# Nanobody substitutions against a CRM domain-containing protein

The nanobody covered a surface formed by two helices and several nearby loops of its target, a CRM domain-containing protein from Verrucomicrobiota. Exposed leucine and isoleucine side chains lay there among threonines, glutamines and charged residues. Every structure and binding outcome described here came from prediction, and none was measured.

Target sequence: MSAPLTTRQICDLRGRAQRLEAVLKLGKLGITDGFLKSVNEALDQHELIKIKFADLKDQKRELAPQLATLTTSTLVTLIGNVAVLYRQQADPEKRKVDLD

Starting nanobody (VHH) sequence: QVQLQESGGGVVGPGGSLRLACAFSGRTSSIYAMAWFRQTPGEERDFVAAINMADDSTSYGDFVEGRFTITRDNAKNTVNLQMNFLKPEDTADYYCAAFVLLTRYDRKIYWGQGTQVTVSS

Predicted complex (target, then binder):
Amino acid sequence: MSAPLTTRQICDLRGRAQRLEAVLKLGKLGITDGFLKSVNEALDQHELIKIKFADLKDQKRELAPQLATLTTSTLVTLIGNVAVLYRQQADPEKRKVDLD
Amino acid sequence: QVQLQESGGGVVGPGGSLRLACAFSGRTSSIYAMAWFRQTPGEERDFVAAINMADDSTSYGDFVEGRFTITRDNAKNTVNLQMNFLKPEDTADYYCAAFVLLTRYDRKIYWGQGTQVTVSS
């Protein structure tokens, strides 16, 4: 689908993400179909989101890339117990993040 | 559209093995990931395993603990779940899921009908 984000774009997204609050928390049940639905909805609304690992922290390095794959989003960064995901909104008029 | 057919479920004793298969057909070039989920009554579907169709990278749910292996067979358009050292806690309906990108911006999950795995204590 879309081209991979450049290093410059990733750095820009990291800077933007610093001011965000986590919109979702991944709990003990991990990735469920309900959680995936919530992540997709959050990406459609915000494009750039934080997900906090409230549980399963010892698996974050496997689970964060997996979330990105299953939601067709980019894992911008994983810092501490927080994953930052980005996915461009389909409607250009609803986009909030300008990368070019 | 994608059609999925699971098979291979059954009843086994603790420590036993089963191999689940999921045949997929239709618009298969749009599939970007294949996965297995499982469900017990009254619960959400829990993630078991996934395989990324672009690079064959795999991932597993926490409870798998190295006992299950997801693989794919491109010649047969199947994804398999080899389940070893089964425990009574693994008793569930197992569902194959195809993660499909319908357009650049439209995603859909297609679900199979499920296949029951029962591990008798």
């Amino acid at each position: 689908m879309s081209a991979p984000l450049t290093t410059r774009q990733i750095c820009d997204l990291r800077g933007r993400a610093q001011r965000l609050e986590a919109v979702l928390k991944l709990g003990k049940l991990g990735i469920t179909d309900g959680f995936l639905k919530s992540v997709n909805e959050a990406l459609d609304q915000h494009e750039l989101i934080k997900i906090k690992f409230a549980d399963l922290k010892d698996q974050k390095r496997e689970l964060a890339p997996q979330l990105a794959t299953l939601t067709t989003s980019t894992l911008v960064t994983l810092i501490g117990n927080v994953a930052v995901l980005y996915r461009q909104q389909a409607d250009p008029e609803k986009r909030k993040v300008d990368l070019d | 559209q994608v059609q999925l057919q699971e098979s291979g479920g059954g009843v086994v004793g603790p420590g036993g093995s089963l191999r689940l298969a999921c045949a997929f057909s239709g618009r298969t070039s749009s599939i970007y990931a294949m996965a297995w989920f499982r469900q017990t009554p009254g619960e959400e579907r829990d993630f078991v395993a996934a395989i990324n169709m672009a690079d064959d990278s795999t991932s597993y749910g926490d409870f798998v603990e190295g006992r299950f292996t997801i693989t794919r067979d491109n010649a047969k358009n199947t994804v398999n779940l080899q389940m070893n050292f089964l425990k009574p806690e693994d008793t569930a309906d197992y569902y194959c899921a195809a993660f499909v990108l319908l357009t650049r911006y439209d995603r859909k999950i297609y679900w199979g009908q499920g296949t029951q795995v029962t591990v008798s204590s």

Residues are numbered sequentially along each chain, without an antibody numbering scheme. In the starting model, the binder's framework lay against target residues I31 to G34, its CDR1 and CDR2 met the stretch from Q66 to T72, and its CDR3 reached from L36 and L70 across to the loop around Q88. Each mutant was made from the working design, the best sequence up to that point, and compared with it.

## 1. Y32L

The short version for Y32L in CDR1: likely no change in binding. The binder's tyrosine had rested against target L70 and T72 and formed a hydrogen bond to the L70 backbone. Leucine kept only the contact with T72. Elsewhere, binder F37 picked up target L36, while binder N52 and W111 lost their packing on target T69 and D33, respectively. The hydrogen bond therefore seemed dispensable in this setting, perhaps because a sizeable nonpolar side chain still covered T72. The working design kept Y32.

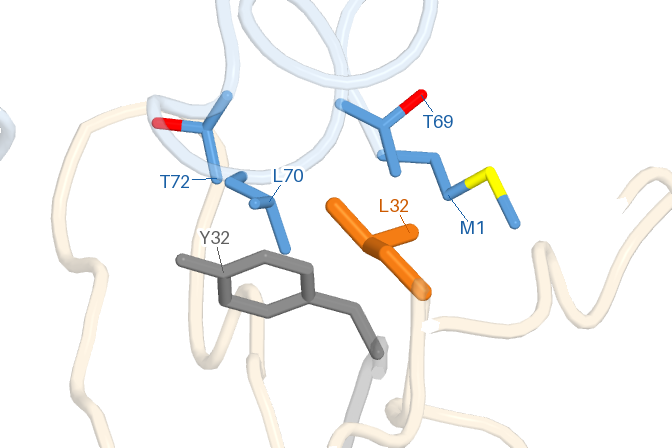
Y32L beside target M1, T69, L70 and T72, with the old side chain in gray, the new one in orange and target residues in blue. Each close-up shows one of several predicted models, with close polar atoms joined by dashes; the text follows the consensus of the predictions, so the two can differ.

## 2. L101F

With L101F in CDR3, the mutant was predicted to trail the working design as a binder. The binder's leucine had only grazed target T72, and the phenylalanine version could not be placed on the target with confidence. A larger, rigid ring may have been hard to accommodate here, although so light an original contact offered little explanation. L101 was retained.

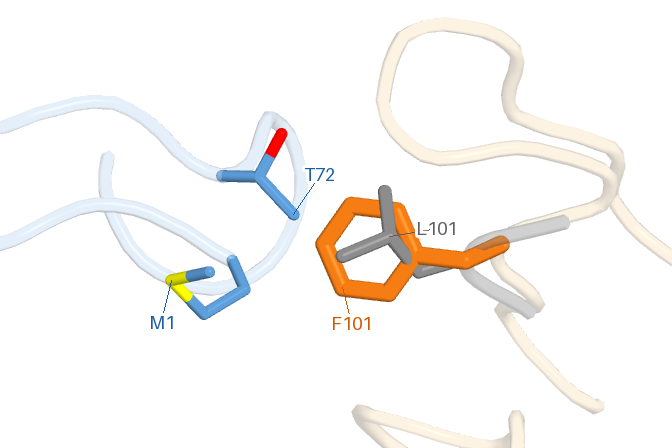
L101F near target M1 and T72.

## 3. Y105I

The complex bearing Y105I in CDR3 was likely far looser than that of the working design. The binder's tyrosine had formed hydrogen bonds with target Q88 and R95 while lying against Q89 and A90. No reliable binding mode emerged with isoleucine. Its short, branched side chain has neither a flat ring nor a hydroxyl, so it probably could not serve a loop that offered both packing and polar partners. The tyrosine stayed.

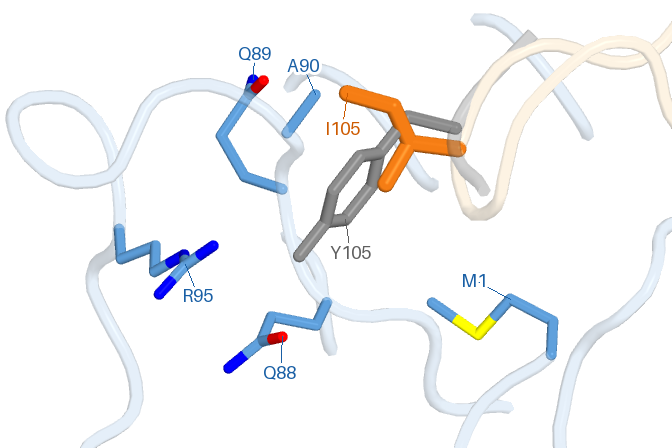
Y105I laid onto the earlier design's pose, with target M1, Q88, Q89, A90 and R95.

## 4. R104E

For R104E in CDR3, the computed verdict was inconsequential. The binder's arginine had leaned on M1 at the target's N-terminus, whereas glutamate only brushed target S2. Tolerance of a full charge reversal suggested that this position lay at the rim of the interface and that the M1 contact contributed little. The substitution was not carried forward.

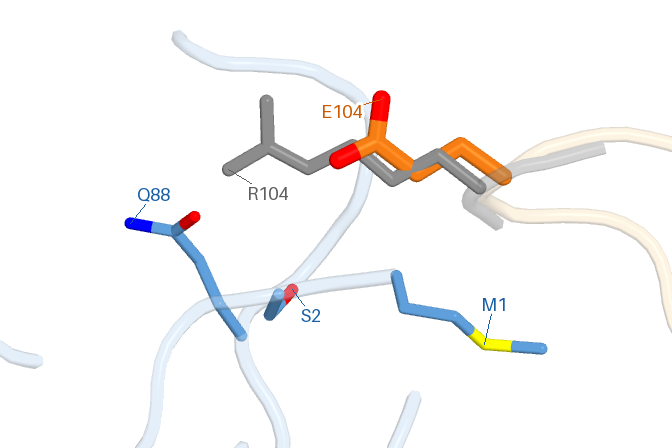
R104E near target M1, S2 and Q88.

## 5. R107D

R107D in CDR3 was likely to be severely detrimental to binding. The binder's arginine had made a salt bridge with target D44 and a hydrogen bond with T72, and it packed against T72 and R87 despite sharing the latter's positive charge. The aspartate mutant had no dependable placement on the target. Aspartate is much shorter and would present a negative charge toward D44, which plausibly explained why a reversal mattered here when it had not at binder position 104. R107 was kept.

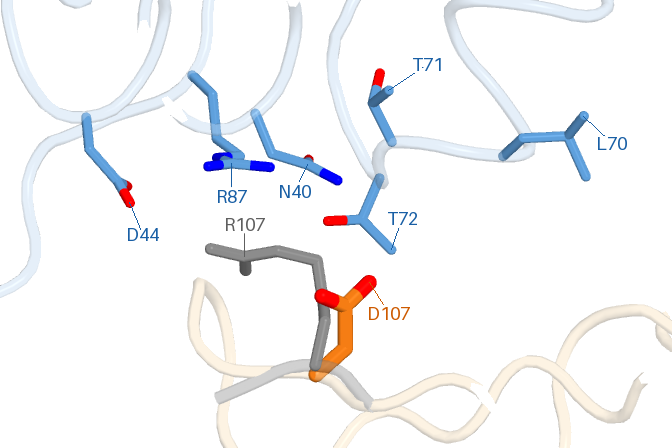
R107D laid onto the earlier design's pose, with target N40, D44, L70, T71, T72 and R87.

## 6. S59G

In short, S59G in CDR2 likely meant better binding. The binder's serine had packed against target Q66 and formed a hydrogen bond with it, while glycine made only glancing contact with target E62 and Q66. Nearby, binder F47 gained packing on target L70 and the backbone of binder Y60 gained a hydrogen bond to target E62, although binder D62 lost its bond to target Q59. Removing the side chain may have let this face of the nanobody settle more favorably against the helix, outweighing the lost bonds. The S59G mutant became the working design.

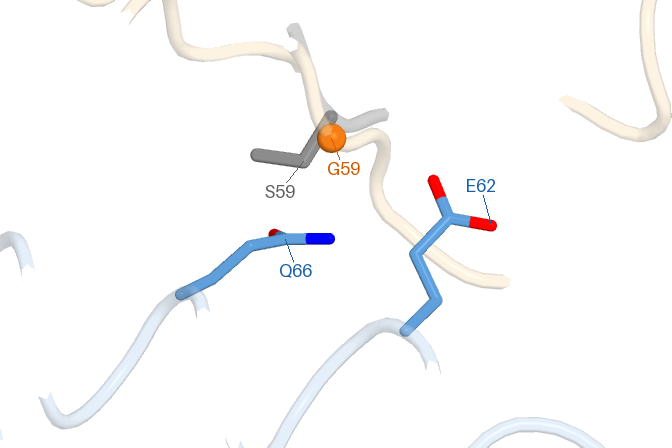
S59G beside target E62 and Q66.

## 7. G59E

Given G59E in CDR2, the mutant was expected to bind far less well than the working design. Glycine had sat lightly against target E62 and Q66, and with glutamate the complex could not be modelled convincingly. The substitution put bulk back against the helix and introduced a negative charge near the target's own E62. Either could have contributed, and this mutant did not separate the two. G59 remained.

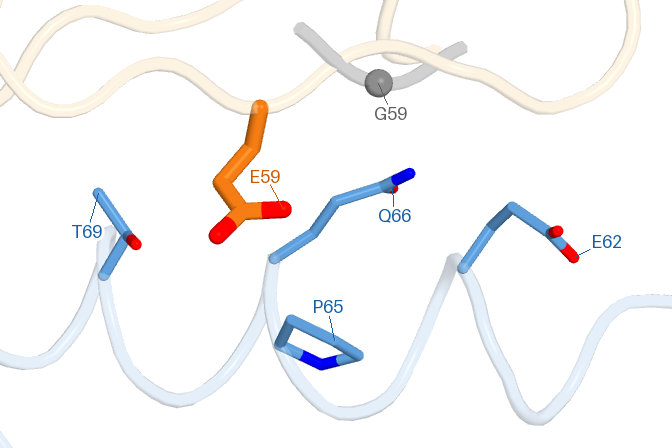
G59E with target E62, P65, Q66 and T69.

## 8. A33V

The complex formed with A33V in CDR1 was likely tighter than that of the working design. Alanine and valine both only skimmed target T69 and L70, so direct contacts did not explain the gain. Binder F37 acquired packing on target D33, and the backbone of binder D62 formed a hydrogen bond with target Q59. Against that, binder Y32 lost its packing on target L70, binder N52 eased away from target T69, and the bond from binder Y60 to target E62 disappeared. The branched valine may have subtly repositioned the surrounding loops. A33V joined S59G in the working design.

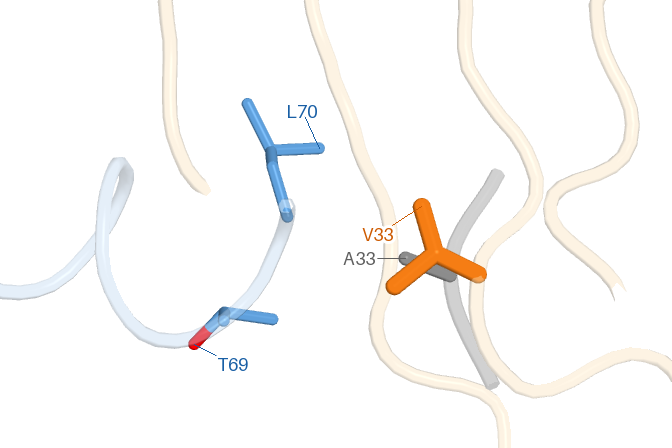
A33V next to target T69 and L70.

## 9. Y32S

The predicted verdict on Y32S in CDR1 was strongly detrimental. At this stage the binder's tyrosine lay against target M1 and T72 and still bonded to the L70 backbone. Serine left the binder without a well-defined position on the target. Since leucine had been tolerated in the starting design without that hydrogen bond, the loss of nonpolar bulk was the more plausible cause. The working design was unchanged.

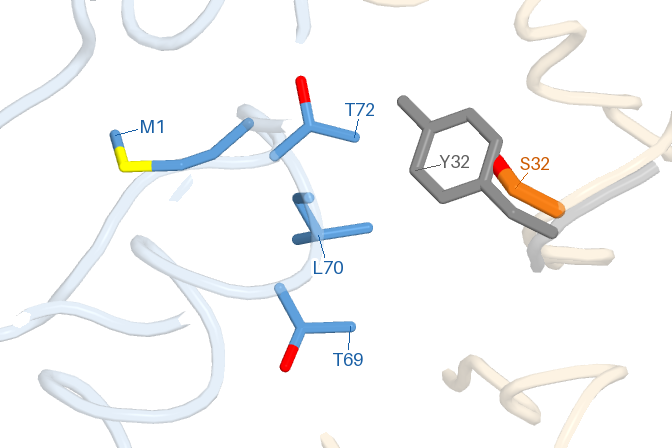
Y32S with target M1, T69, L70 and T72.

## 10. D106E

Relative to the working design, D106E in CDR3 was likely neutral for binding. Neither aspartate nor glutamate made lasting contact with the target, even though the flanking binder residues Y105 and R107 both did. Lengthening the side chain while preserving its charge apparently left those neighbors undisturbed. D106 was retained.

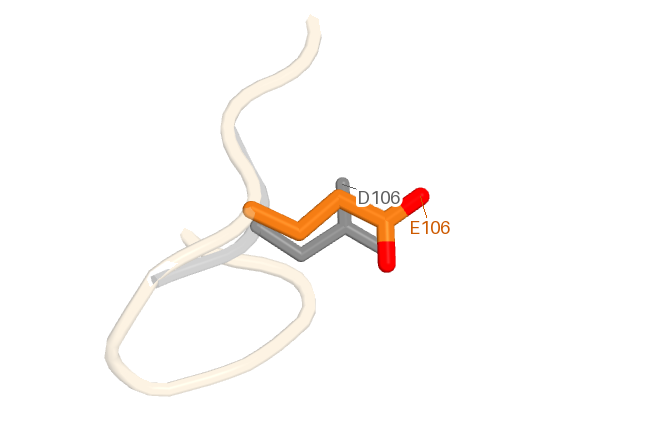
D106E, with no target residue close enough to be drawn.

## 11. G59Y

The short version for G59Y in CDR2: likely worse binding. Where glycine had only brushed target Q66, tyrosine packed against Q66 and T69 and made a hydrogen bond to T69. However, binder F47 lost its own packing on Q66, and the backbone of binder D62 lost its bond to target Q59. The ring seemed to gain local contacts at the expense of the neighboring framework, so a busier residue did not mean a better interface. Glycine stayed.

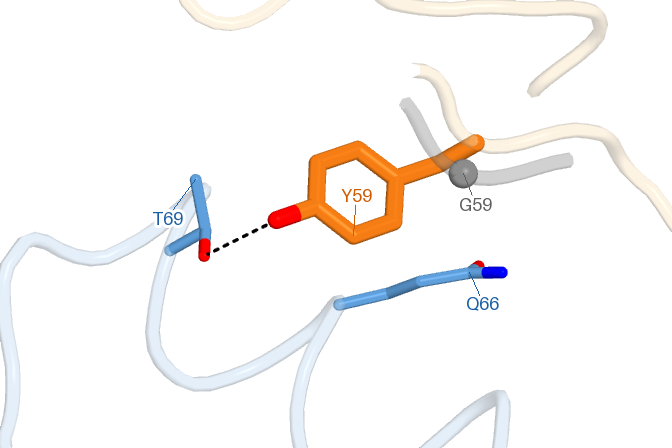
G59Y beside target Q66 and T69.

## 12. N52K

With N52K in CDR2, the mutant was predicted to outperform the working design. The binder's asparagine had been only marginally in contact with target T69, whereas lysine packed against it. No salt bridge appeared, so the benefit may have come from the longer aliphatic chain reaching the threonine, with no evident role for the charge. N52K was carried forward alongside A33V and S59G.

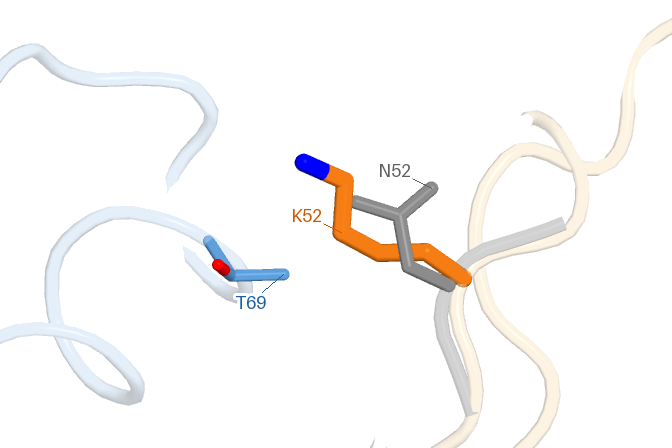
N52K next to target T69.

## 13. G59P

The complex carrying G59P in CDR2 was likely much looser than that of the working design. Proline pressed against target Q66, which glycine had only grazed. As with tyrosine, binder F47 lost Q66 and the backbone of binder D62 lost its hydrogen bond to target Q59, though here D62 packed on Q59 instead. Besides occupying space beside the helix, proline restricts the backbone and lacks an amide hydrogen, which may have compounded the damage. The substitution was dropped.

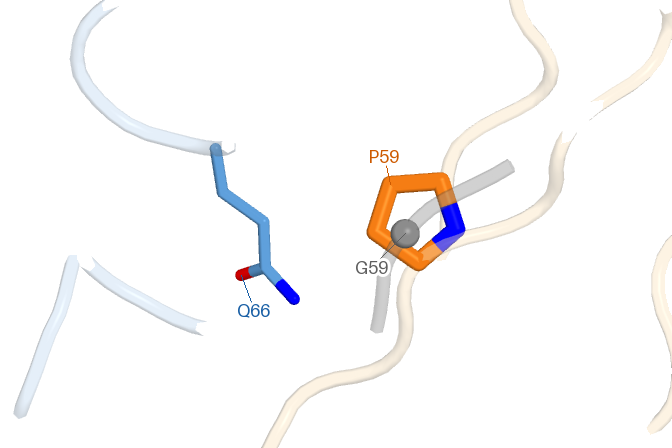
G59P beside target Q66.

## 14. G59N

For G59N in CDR2, the computed verdict was highly detrimental. Asparagine turned glycine's light touch on target Q66 into packing. Binder D62 exchanged its backbone hydrogen bond to target Q59 for a side-chain bond and packing there, but it lost target L56, and binder F37 lost target D33. Any side chain at binder position 59 seemed to disturb the framework's fit. Size alone did not explain the severity, because tyrosine had cost less than asparagine. G59 was kept.

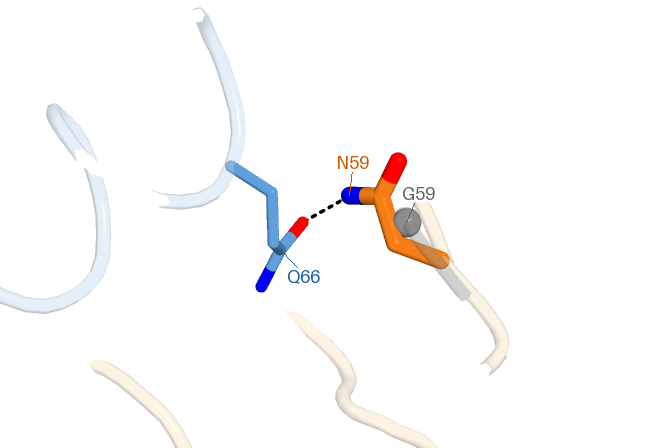
G59N beside target Q66.

## 15. Y32E

Y32E in CDR1 was likely detrimental to binding compared with the working design. The binder's tyrosine had packed on target T72 and bonded to the L70 backbone. Glutamate did neither and made only faint contact with target M1. Read alongside leucine and serine, this suggested that the position needed a substantial nonpolar surface against T72, which a charged, flexible side chain supplied poorly. Y32 remained.

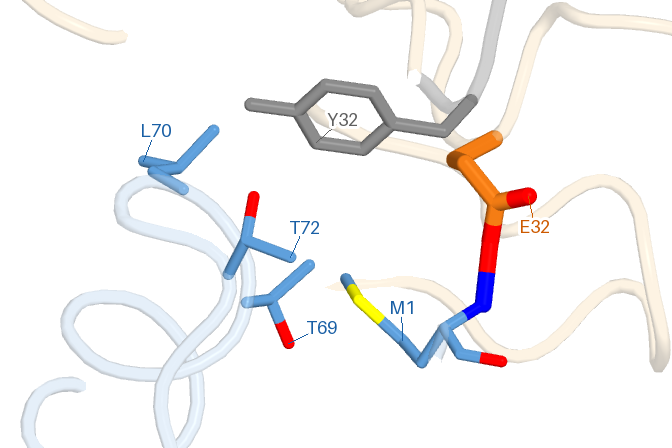
Y32E with target M1, T69, L70 and T72.

## 16. D106E

In brief, D106E in CDR3, now made on the design containing K52, likely meant no change in binding. Once again, neither acidic side chain engaged the target consistently. The repeat supported the inference that this conservative exchange lay outside the contact surface. The working design kept its aspartate.

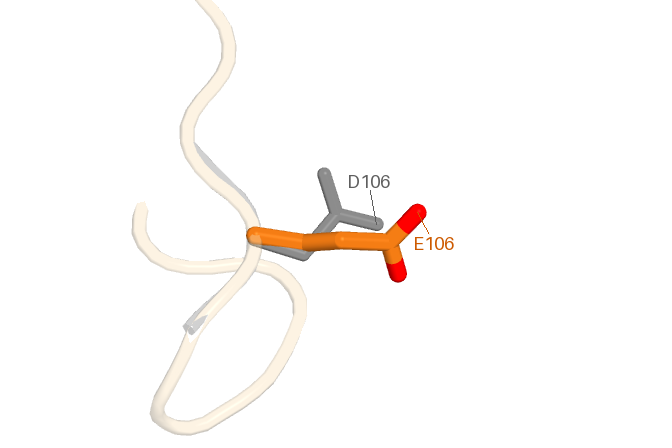
D106E, shown without target residues because none lies close enough.

## 17. Y105T

Against the Y105T mutant in CDR3, the working design was expected to remain the better binder. Threonine held on to target A90 but lost the tyrosine's packing on Q89 and its hydrogen bonds to Q88 and R95. Binder R107 also lost its salt bridge with target D44 and its packing on T72, while binder R104 came near the like-charged target R95. A hydroxyl on a short side chain was apparently no replacement for tyrosine, whose reach may also have helped hold CDR3 in place. Y105 was retained.

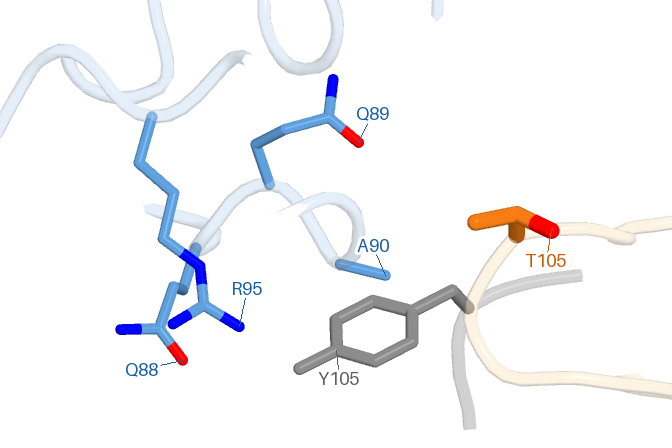
Y105T with target Q88, Q89, A90 and R95.

## The resulting design

The best design overall combined A33V, N52K and S59G. It was predicted to bind far better than the starting nanobody, and its interface was modelled with confidence.

Final sequence: QVQLQESGGGVVGPGGSLRLACAFSGRTSSIYVMAWFRQTPGEERDFVAAIKMADDSTGYGDFVEGRFTITRDNAKNTVNLQMNFLKPEDTADYYCAAFVLLTRYDRKIYWGQGTQVTVSS

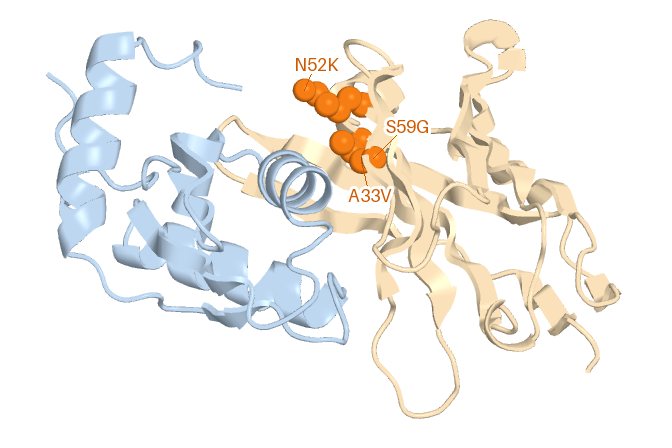
The whole final complex, with the target in pale blue, the binder in pale orange and the side chains that differ from the start as orange spheres.

## What the predictions favor

In CDR3, the predictions favored tyrosine at binder position 105, where it reached target Q88 to A90 and R95, and arginine at 107, where it paired with target D44. Leucine was preferred to phenylalanine at 101. Binder positions 104 and 106 tolerated the substitutions tried.

Along target Q66 to T72, they favored a large, mostly nonpolar residue at binder position 32, valine over alanine at 33, the reach of lysine at 52, and glycine at 59.

The rest of the final modelled interface rested on residues that were never varied. Binder F37, F47 and F99 between them covered target I31, L36 and L70. Binder E44 bonded to target T32 and G34, binder R45 formed a salt bridge with target D33, binder W111 packed on that same aspartate, and binder D62 met target L56 and Q59.

On the binder, the predictions argued against short side chains at 105, an acid at 107, serine or glutamate at 32, and every side chain tried at 59, even those that added contacts of their own.